The target is the nitrite reductase small subunit NirD: MADFMKVARTSDIPPGSGKTFEVGDKPIAVFNCDGTFYAIDDTCPHQGGPLGEGEVVGTVVTCPWHEWSYDVRSGVNTDDPTCKVSAYPVKVEGGDVLVAV

The starting binder is a nanobody, numbered sequentially along its chain: QLQLQESGPGLVKPSETLSLTCTVSGGSVSTWHYNWGWIRQPPGKGLEWIGHILYLEFTGYNPSLENRVTISVDTSKNQFSLKLSSVTAADTAVYYCARADYRYRPRLLDNFDYRGQGTLVTVSS

Folding the sequences together gives this model.
């Protein structure tokens, strides 16, 4: 079991937004969807766009480069179910957001 | 201090593969923070984006070239490379390797913050 690592305070990620964090040596995008936090790989498999910098609507993030969209809960592309990024466990403890990669 | 240096043959025959290497010093080619790209300038023309690679495997290529281009990384030598197959005289250009911050789309040439000195590759019989 991978260890949970603190990546942020809950206040660092406003509701309805995401942000890119370095976790273990790789970029992880963490999203706050109405107080529930989700984590996926940051790197869009299309051409490397940063998903944590993308626009979030509900639980869907849109990559800022070519507008590919992903469900942040599962990492699955909304238009092509064969295209996905890894999703990671998240928990919140005492206002800290922790991710296991 | 970061330096990018292109190397490879300056003369390539038509129908053969153009092969260039960029040696990165003062930074790591395998970091997730940067895209590593290739651009070129044909004689008398503007800069043209060829493609990029993010750390090891995430590539983007200019659609006009994508069937002929491969960009790859050799982490043991801290290098990234360009292969462009089936070249013609239209591929004669000065070739530059370059770096861009991971947040910025490398197709936009202003997003490269470091560029090598460039190397002329001539495609001729």
């Amino acid at each position: 079991m991978a260890d949970f690592m603190k990546v942020a305070r809950t206040s660092d990620i406003p509701p309805g937004s995401g942000k890119t964090f370095e976790v273990g040596d790789k970029p992880i995008a963490v999203f706050n969807c109405d107080g529930t936090f989700y984590a996926i790989d940051d790197t869009c498999p299309h051409q490397g766009g940063p998903l944590g910098e993308g626009e979030v609507v509900g639980t869907v993030v849109t990559c800022p480069w070519h507008e590919w969209s992903y469900d942040v809960r599962s990492g699955v592309n909304t238009d092509d179910p064969t295209c996905k990024v890894s999703a990671y466990p998240v928990k919140v403890e005492g206002g800290d957001v922790l991710v296991a990669v | 201090q970061l330096q990018l240096q292109e190397s490879g043959p300056g003369l390539v025959k038509p129908s053969e593969t153009l092969s260039l290497t960029c040696t990165v010093s003062g930074g790591s080619v395998s970091t997730w923070h940067y895209n590593w790209g290739w651009i070129r300038q044909p004689p008398g023309k503007g800069l043209e984006w060829i493609g990029h690679i993010l750390y090891l495997e995430f590539t983007g290529y200019n659609p006009s070239l994508e069937n002929r281009v491969t960009i790859s990384v050799d982490t043991s030598k801290n290098q990234f490379s360009l292969k462009l197959s089936s070249v013609t005289a239209a591929d004669t250009a000065v070739y530059y390797c370059a770096r861009a911050d991971y947040r910025y789309r490398p197709r936009l040439l202003d997003n490269f913050d470091y560029r090598g000195q460039g190397t002329l590759v001539t495609v001729s019989s």

Every structure and binding effect described here is computed, not measured.

Problem: The binder's Tyr55, in CDR2, only grazes the target's Pro27 and Thr43. What does Tyr55Arg do?

Solution: Predicted affinity decreases, so the parent sequence, meaning the best design so far, stays. The variant cannot be placed reliably on the target, leaving the cause unclear.

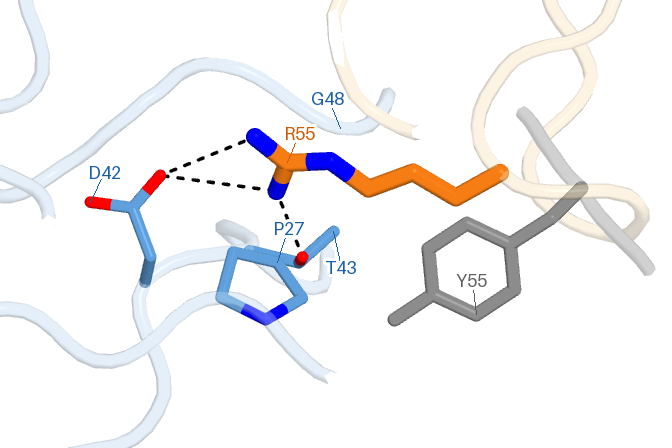
Tyr55Arg, with the old side chain gray, the new one orange, and target Pro27, Asp42, Thr43 and Gly48 blue. Each close-up shows one of several predicted models, with close polar atoms joined by dashes; only those that persist from model to model count as bonds in the text.

Problem: How does Tyr55His, a smaller aromatic ring at the same light contact, fare?

Solution: The modelled interaction gets weaker. No dependable structure emerges to show why.

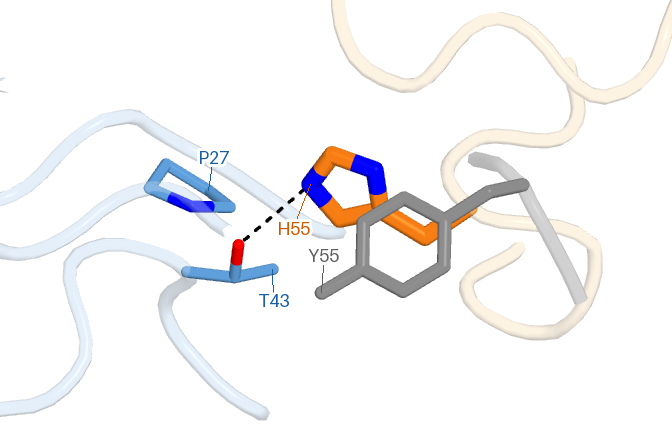
Tyr55His beside target Pro27 and Thr43.

Problem: Pro106, in the binder's CDR3, rests against the target's Trp65. What follows from Pro106Met?

Solution: Predicted binding is reduced, and the binder's placement is uncertain. Proline's rigid ring may hold the loop in a way that flexible methionine cannot.

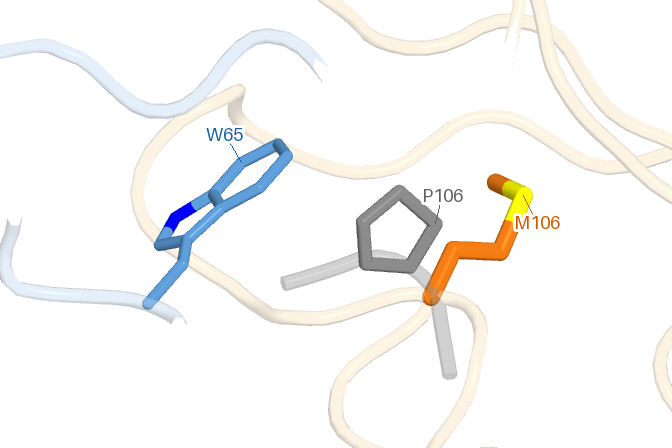
Pro106Met with target Trp65.

Problem: Tyr102, also in CDR3, lies against the target's Pro50. What happens when Tyr102Phe removes its hydroxyl?

Solution: The replacement is predicted to be damaging. The new contacts are unresolved, but the result suggests that the hydroxyl matters.

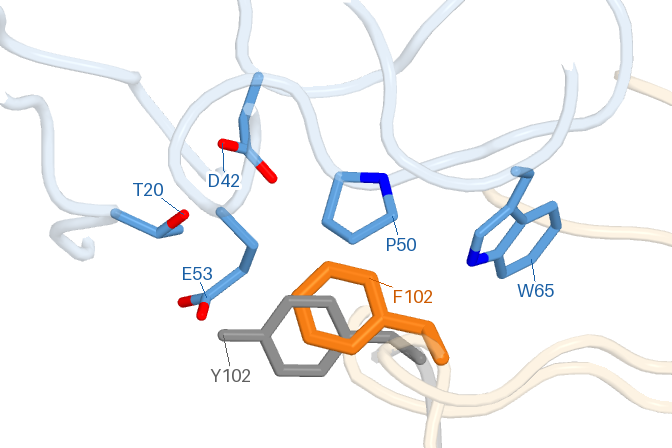
Tyr102Phe overlaid on the earlier design's pose, near target Asp42, Pro50 and Glu53.

Problem: Tyr55Thr puts a short polar side chain where tyrosine brushes the target's Pro27 and Thr43. What is the effect?

Solution: Predicted affinity decreases. The modelled complex is too uncertain to supply a reason.

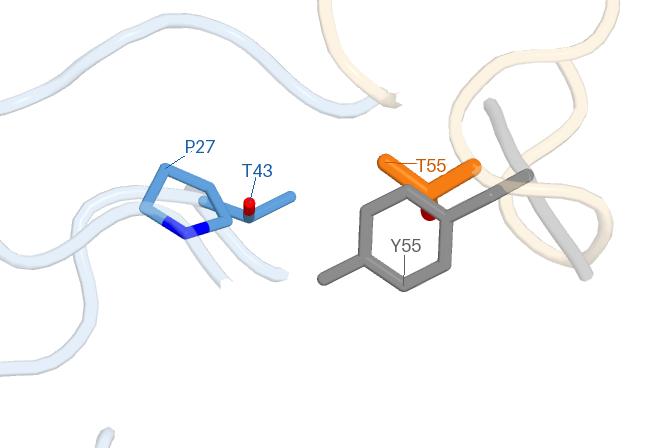
Tyr55Thr with target Pro27 and Thr43.

Problem: Arg105 in CDR3 leans on the target's Trp65 and His66, hydrogen bonding to His66 and the Trp65 backbone. How does Arg105Ser compare?

Solution: The modelled interaction gets weaker, with no clear binding arrangement. Serine may offer too little surface to cover Trp65.

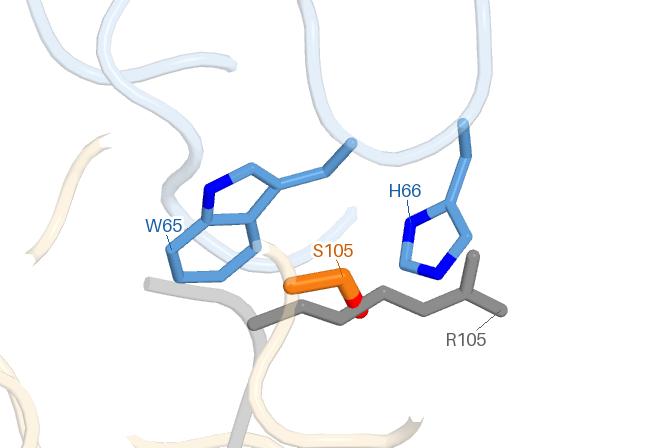
Arg105Ser beside target Trp65 and His66.

Problem: Tyr102Leu trades the ring that meets the target's Pro50 for a branched aliphatic group. What results?

Solution: Predicted binding is reduced. Leucine's contacts cannot be assigned, but hydrophobicity alone seems insufficient here.

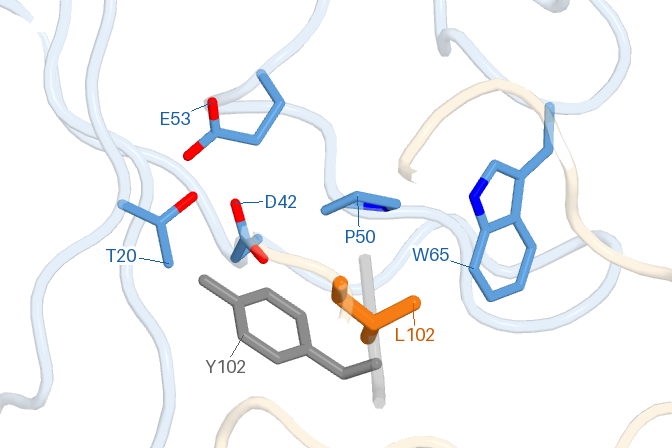
Tyr102Leu among target Thr20, Asp42 and Pro50.

Problem: This round pairs Tyr102Met with Arg105Ser, changing the binder's contacts with target Pro50 and with Trp65 and His66, respectively. How does the pair fare?

Solution: It is predicted to be damaging and yields no trustworthy structure. Arg105Ser is unfavorable alone, so methionine's share is unknown. The starting design remains the parent sequence.

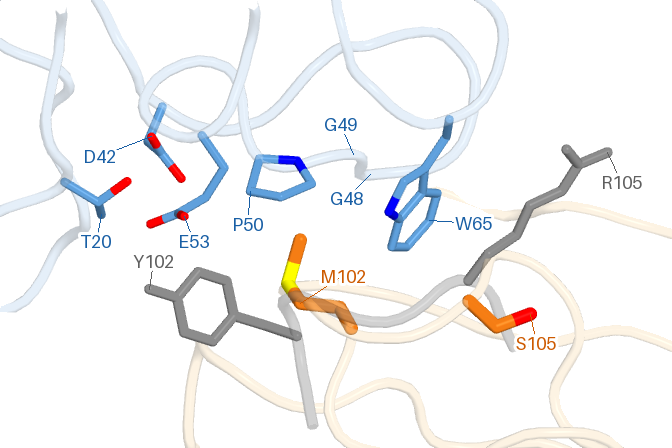
Tyr102Met and Arg105Ser overlaid on the earlier design's pose, near target Asp42, Pro50 and Trp65.

Problem: Phe58 in CDR2 sits against the target's Thr43 and Pro45. What does Phe58Ile do?

Solution: Predicted affinity increases greatly, and this variant becomes the parent sequence. Ile58 meets target Thr43 and Gln47. The binder's Tyr102 gains contact with target Pro27 and hydrogen bonds to Asp42 and Thr43. Meanwhile, binder Trp32 leaves target Thr20, and binder Arg103 loses a backbone hydrogen bond to target Trp65. The smaller isoleucine probably lets the binder settle so that Tyr102 reaches polar partners.

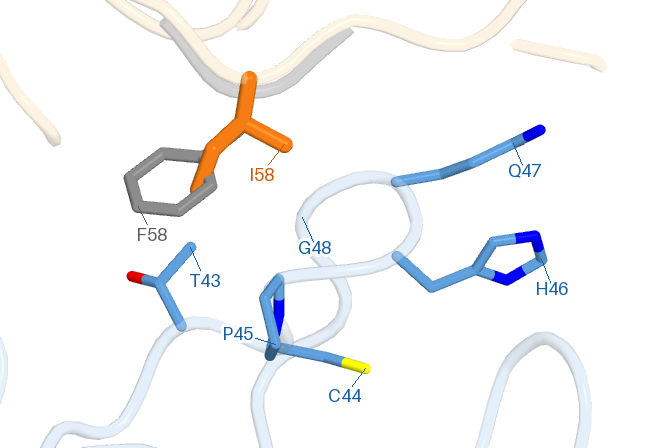
Phe58Ile with target Thr43, Pro45 and Gln47.

Problem: His52 in CDR2 hydrogen bonds to the backbone of the target's Gln47. What comes of His52Leu?

Solution: The modelled interaction gets much weaker. Leu52 makes no lasting target contact. Other contacts form, but binder Trp32 loses its hydrogen bond to target Glu22, and binder Ile58 and Tyr102 part from target Thr43 and Pro27, respectively. Histidine's bond, which a leucine side chain cannot make, likely anchors the binder's orientation.

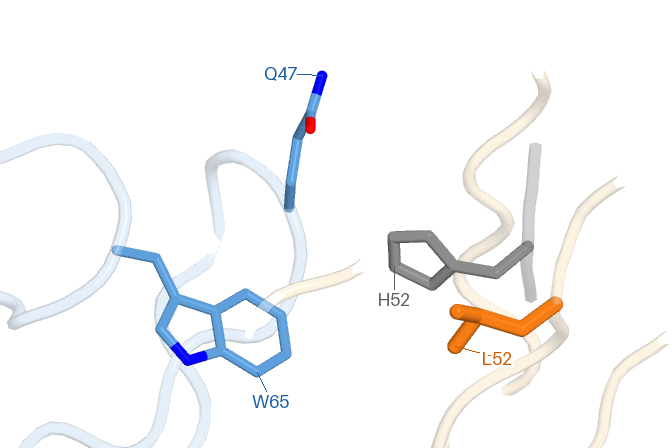
His52Leu near target Gln47 and Trp65.

Problem: The binder's Arg105 now hydrogen bonds to the backbone of target Pro64 and Trp65 while lying against Trp65. How does Arg105Trp compare?

Solution: Predicted binding is reduced. Tryptophan contacts target Trp65 and His66 without those bonds, and binder Tyr102 shifts toward target Thr20, losing its Pro27 contact and its bonds to Asp42 and Thr43. The bulky ring may displace CDR3.

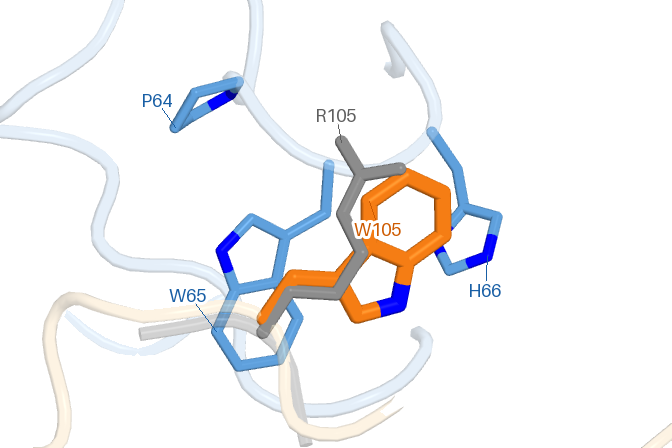
Arg105Trp with target Pro64, Trp65 and His66.

Problem: Arg103 in CDR3 only skims the target's Pro50, Glu53 and Trp65. What happens when Arg103Gly removes the side chain?

Solution: The replacement is predicted to be advantageous and joins the parent sequence. Gly103 merely brushes target Pro50 and Trp65, so contacts do not explain the gain. Glycine may let the loop bend more comfortably.

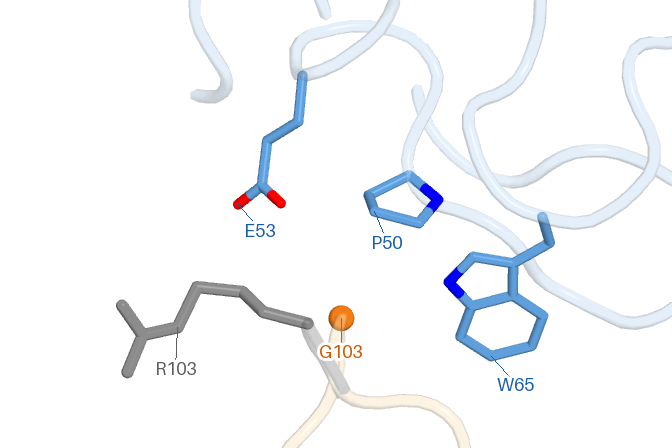
Arg103Gly near target Pro50, Glu53 and Trp65.

Problem: The binder's Tyr55 now rests on target Pro27 and Thr43 and hydrogen bonds to Thr43, while Asp101 in CDR3 has no stable target contact. What do Tyr55Arg and Asp101Pro do together?

Solution: Predicted affinity increases, and both are carried forward. Arg55 keeps tyrosine's contacts and adds a salt bridge to target Asp41, although binder Ile58 loses a contact with target Pro45. Pro101 makes no steady contact but may stiffen CDR3. Neither replacement can be credited alone. Since Tyr55Arg is unfavorable in the first round, any benefit from arginine seems to depend on Pro101 or the intervening replacements.

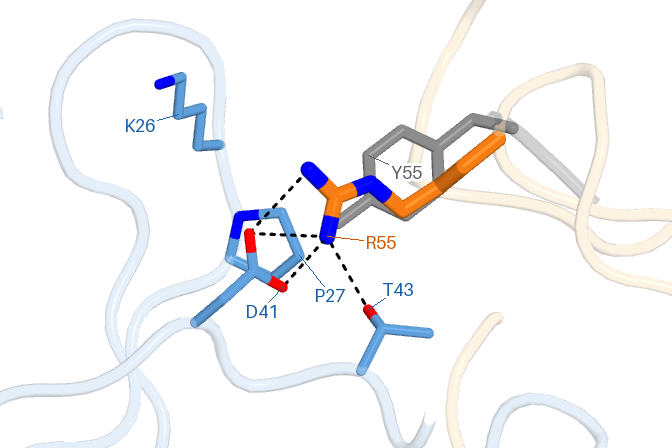
Tyr55Arg with target Lys26, Pro27, Asp41 and Thr43.

Problem: The binder's Gly103 lightly touches target Pro50 and Trp65. What is the effect of adding a methyl group with Gly103Ala?

Solution: The modelled interaction gets weaker, even though alanine sits against Pro50. Glycine outranks both alanine and arginine, suggesting that backbone freedom matters more here than added contact.

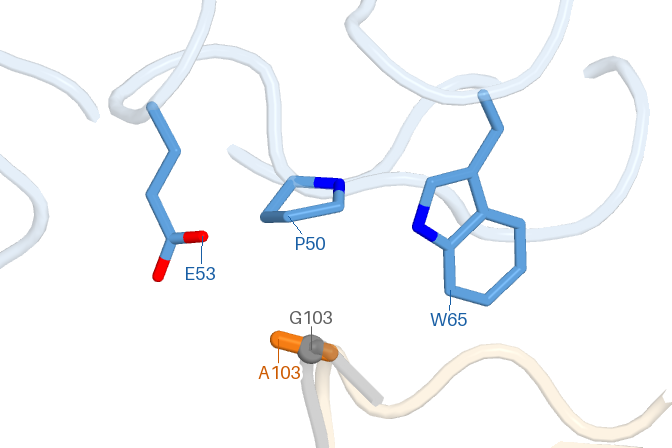
Gly103Ala beside target Pro50, Glu53 and Trp65.

Problem: Arg105Phe puts a nonpolar ring in place of the arginine that bonds to the target backbone at Pro64 and Trp65. What follows?

Solution: Predicted binding is essentially unchanged, and the parent sequence stays. Phenylalanine lies against target Trp65 and His66. That packing may offset the lost bonds without tryptophan's bulk.

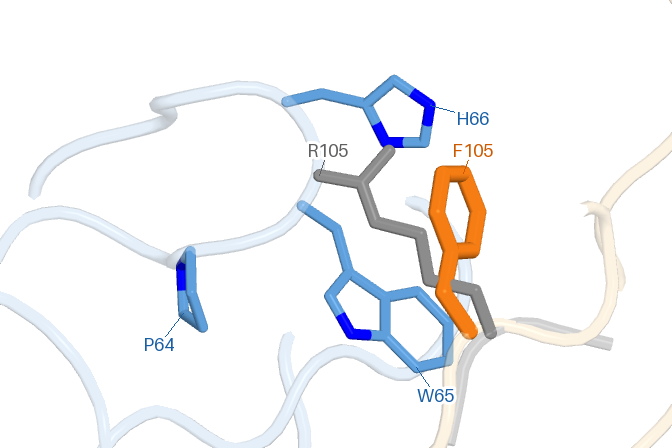
Arg105Phe with target Pro64, Trp65 and His66.

Problem: How does Arg105Pro fare, replacing that same hydrogen-bonding arginine with a compact ring?

Solution: It is predicted to be tolerated, with no clear gain, so arginine is retained. Proline still contacts target Trp65, suggesting that a well-fitting nonpolar surface can suffice.

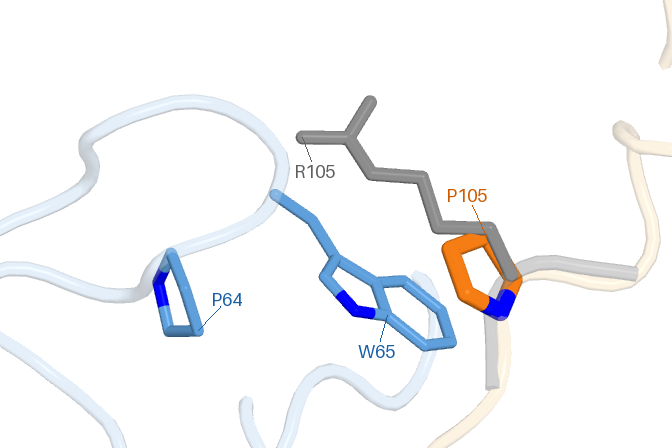
Arg105Pro beside target Pro64 and Trp65.

Problem: The binder's Tyr102 now contacts target Pro27, Asp42, Thr43 and Pro50, hydrogen bonding to Asp42 and Thr43. What does Tyr102Arg do?

Solution: Predicted affinity decreases sharply, and no reliable complex emerges. Although arginine can pair with aspartate, it probably cannot reproduce a flat ring that fits between prolines and positions a hydroxyl.

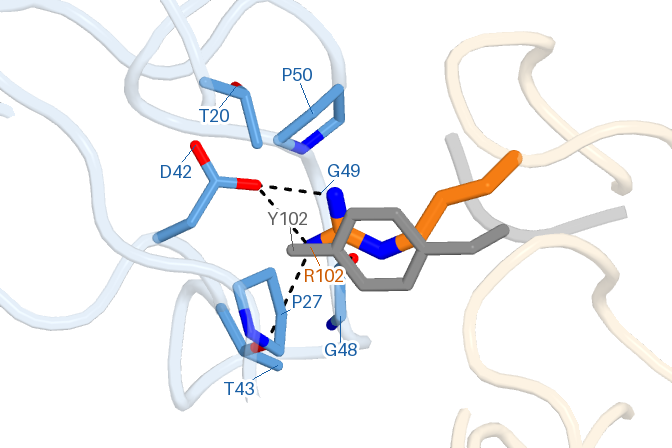
Tyr102Arg among target Pro27, Asp42, Thr43 and Pro50.

Problem: Trp49, in the binder's framework, just reaches the target's Gln47. What results from Trp49Ser?

Solution: Predicted binding is about the same, and the parent sequence is kept. Serine has no persistent target contact, so the original touch probably contributes little.

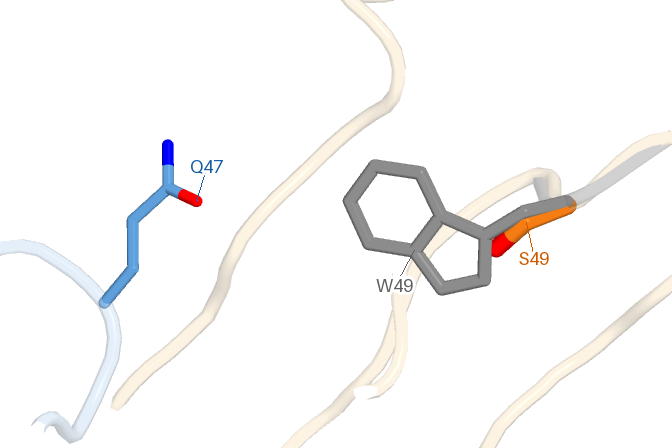
Trp49Ser near target Gln47.

The best design overall carries Tyr55Arg, Phe58Ile, Asp101Pro and Arg103Gly. Its interface is confidently modelled, and its predicted binding is greatly improved over the start.

Its sequence is: QLQLQESGPGLVKPSETLSLTCTVSGGSVSTWHYNWGWIRQPPGKGLEWIGHILRLEITGYNPSLENRVTISVDTSKNQFSLKLSSVTAADTAVYYCARAPYGYRPRLLDNFDYRGQGTLVTVSS

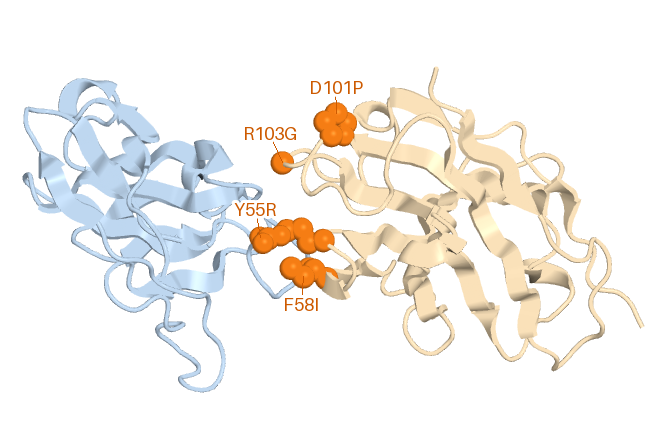
The final complex, with the target pale blue, the binder pale orange, and side chains that differ from the start as orange spheres.

The predictions favor a binder that combines close packing with hydrogen bonds along the target's Asp42 to Pro50 loop. Binder position 102 calls for tyrosine, with its ring against target Pro27 and Pro50 and its bonds to Asp42 and Thr43. Position 52 favors histidine for its bond to the target's Gln47 backbone, and position 58 strongly favors isoleucine over phenylalanine. Arginine at 55 reaches target Asp41, but is supported only alongside the other retained replacements.

At the target's Trp65, the predictions favor proline at binder position 106 and accept arginine, phenylalanine or proline at 105, with glycine nearby at 103. The binder's Trp32, in CDR1, covers target Glu22 and Asp25 to Pro27, and its Leu54 meets target Gly48, though neither position is varied here. For predicted affinity, the choices to avoid are phenylalanine, leucine or arginine at 102, leucine at 52, serine or tryptophan at 105, methionine at 106, alanine or arginine at 103 and, at least in the starting design, histidine or threonine at 55.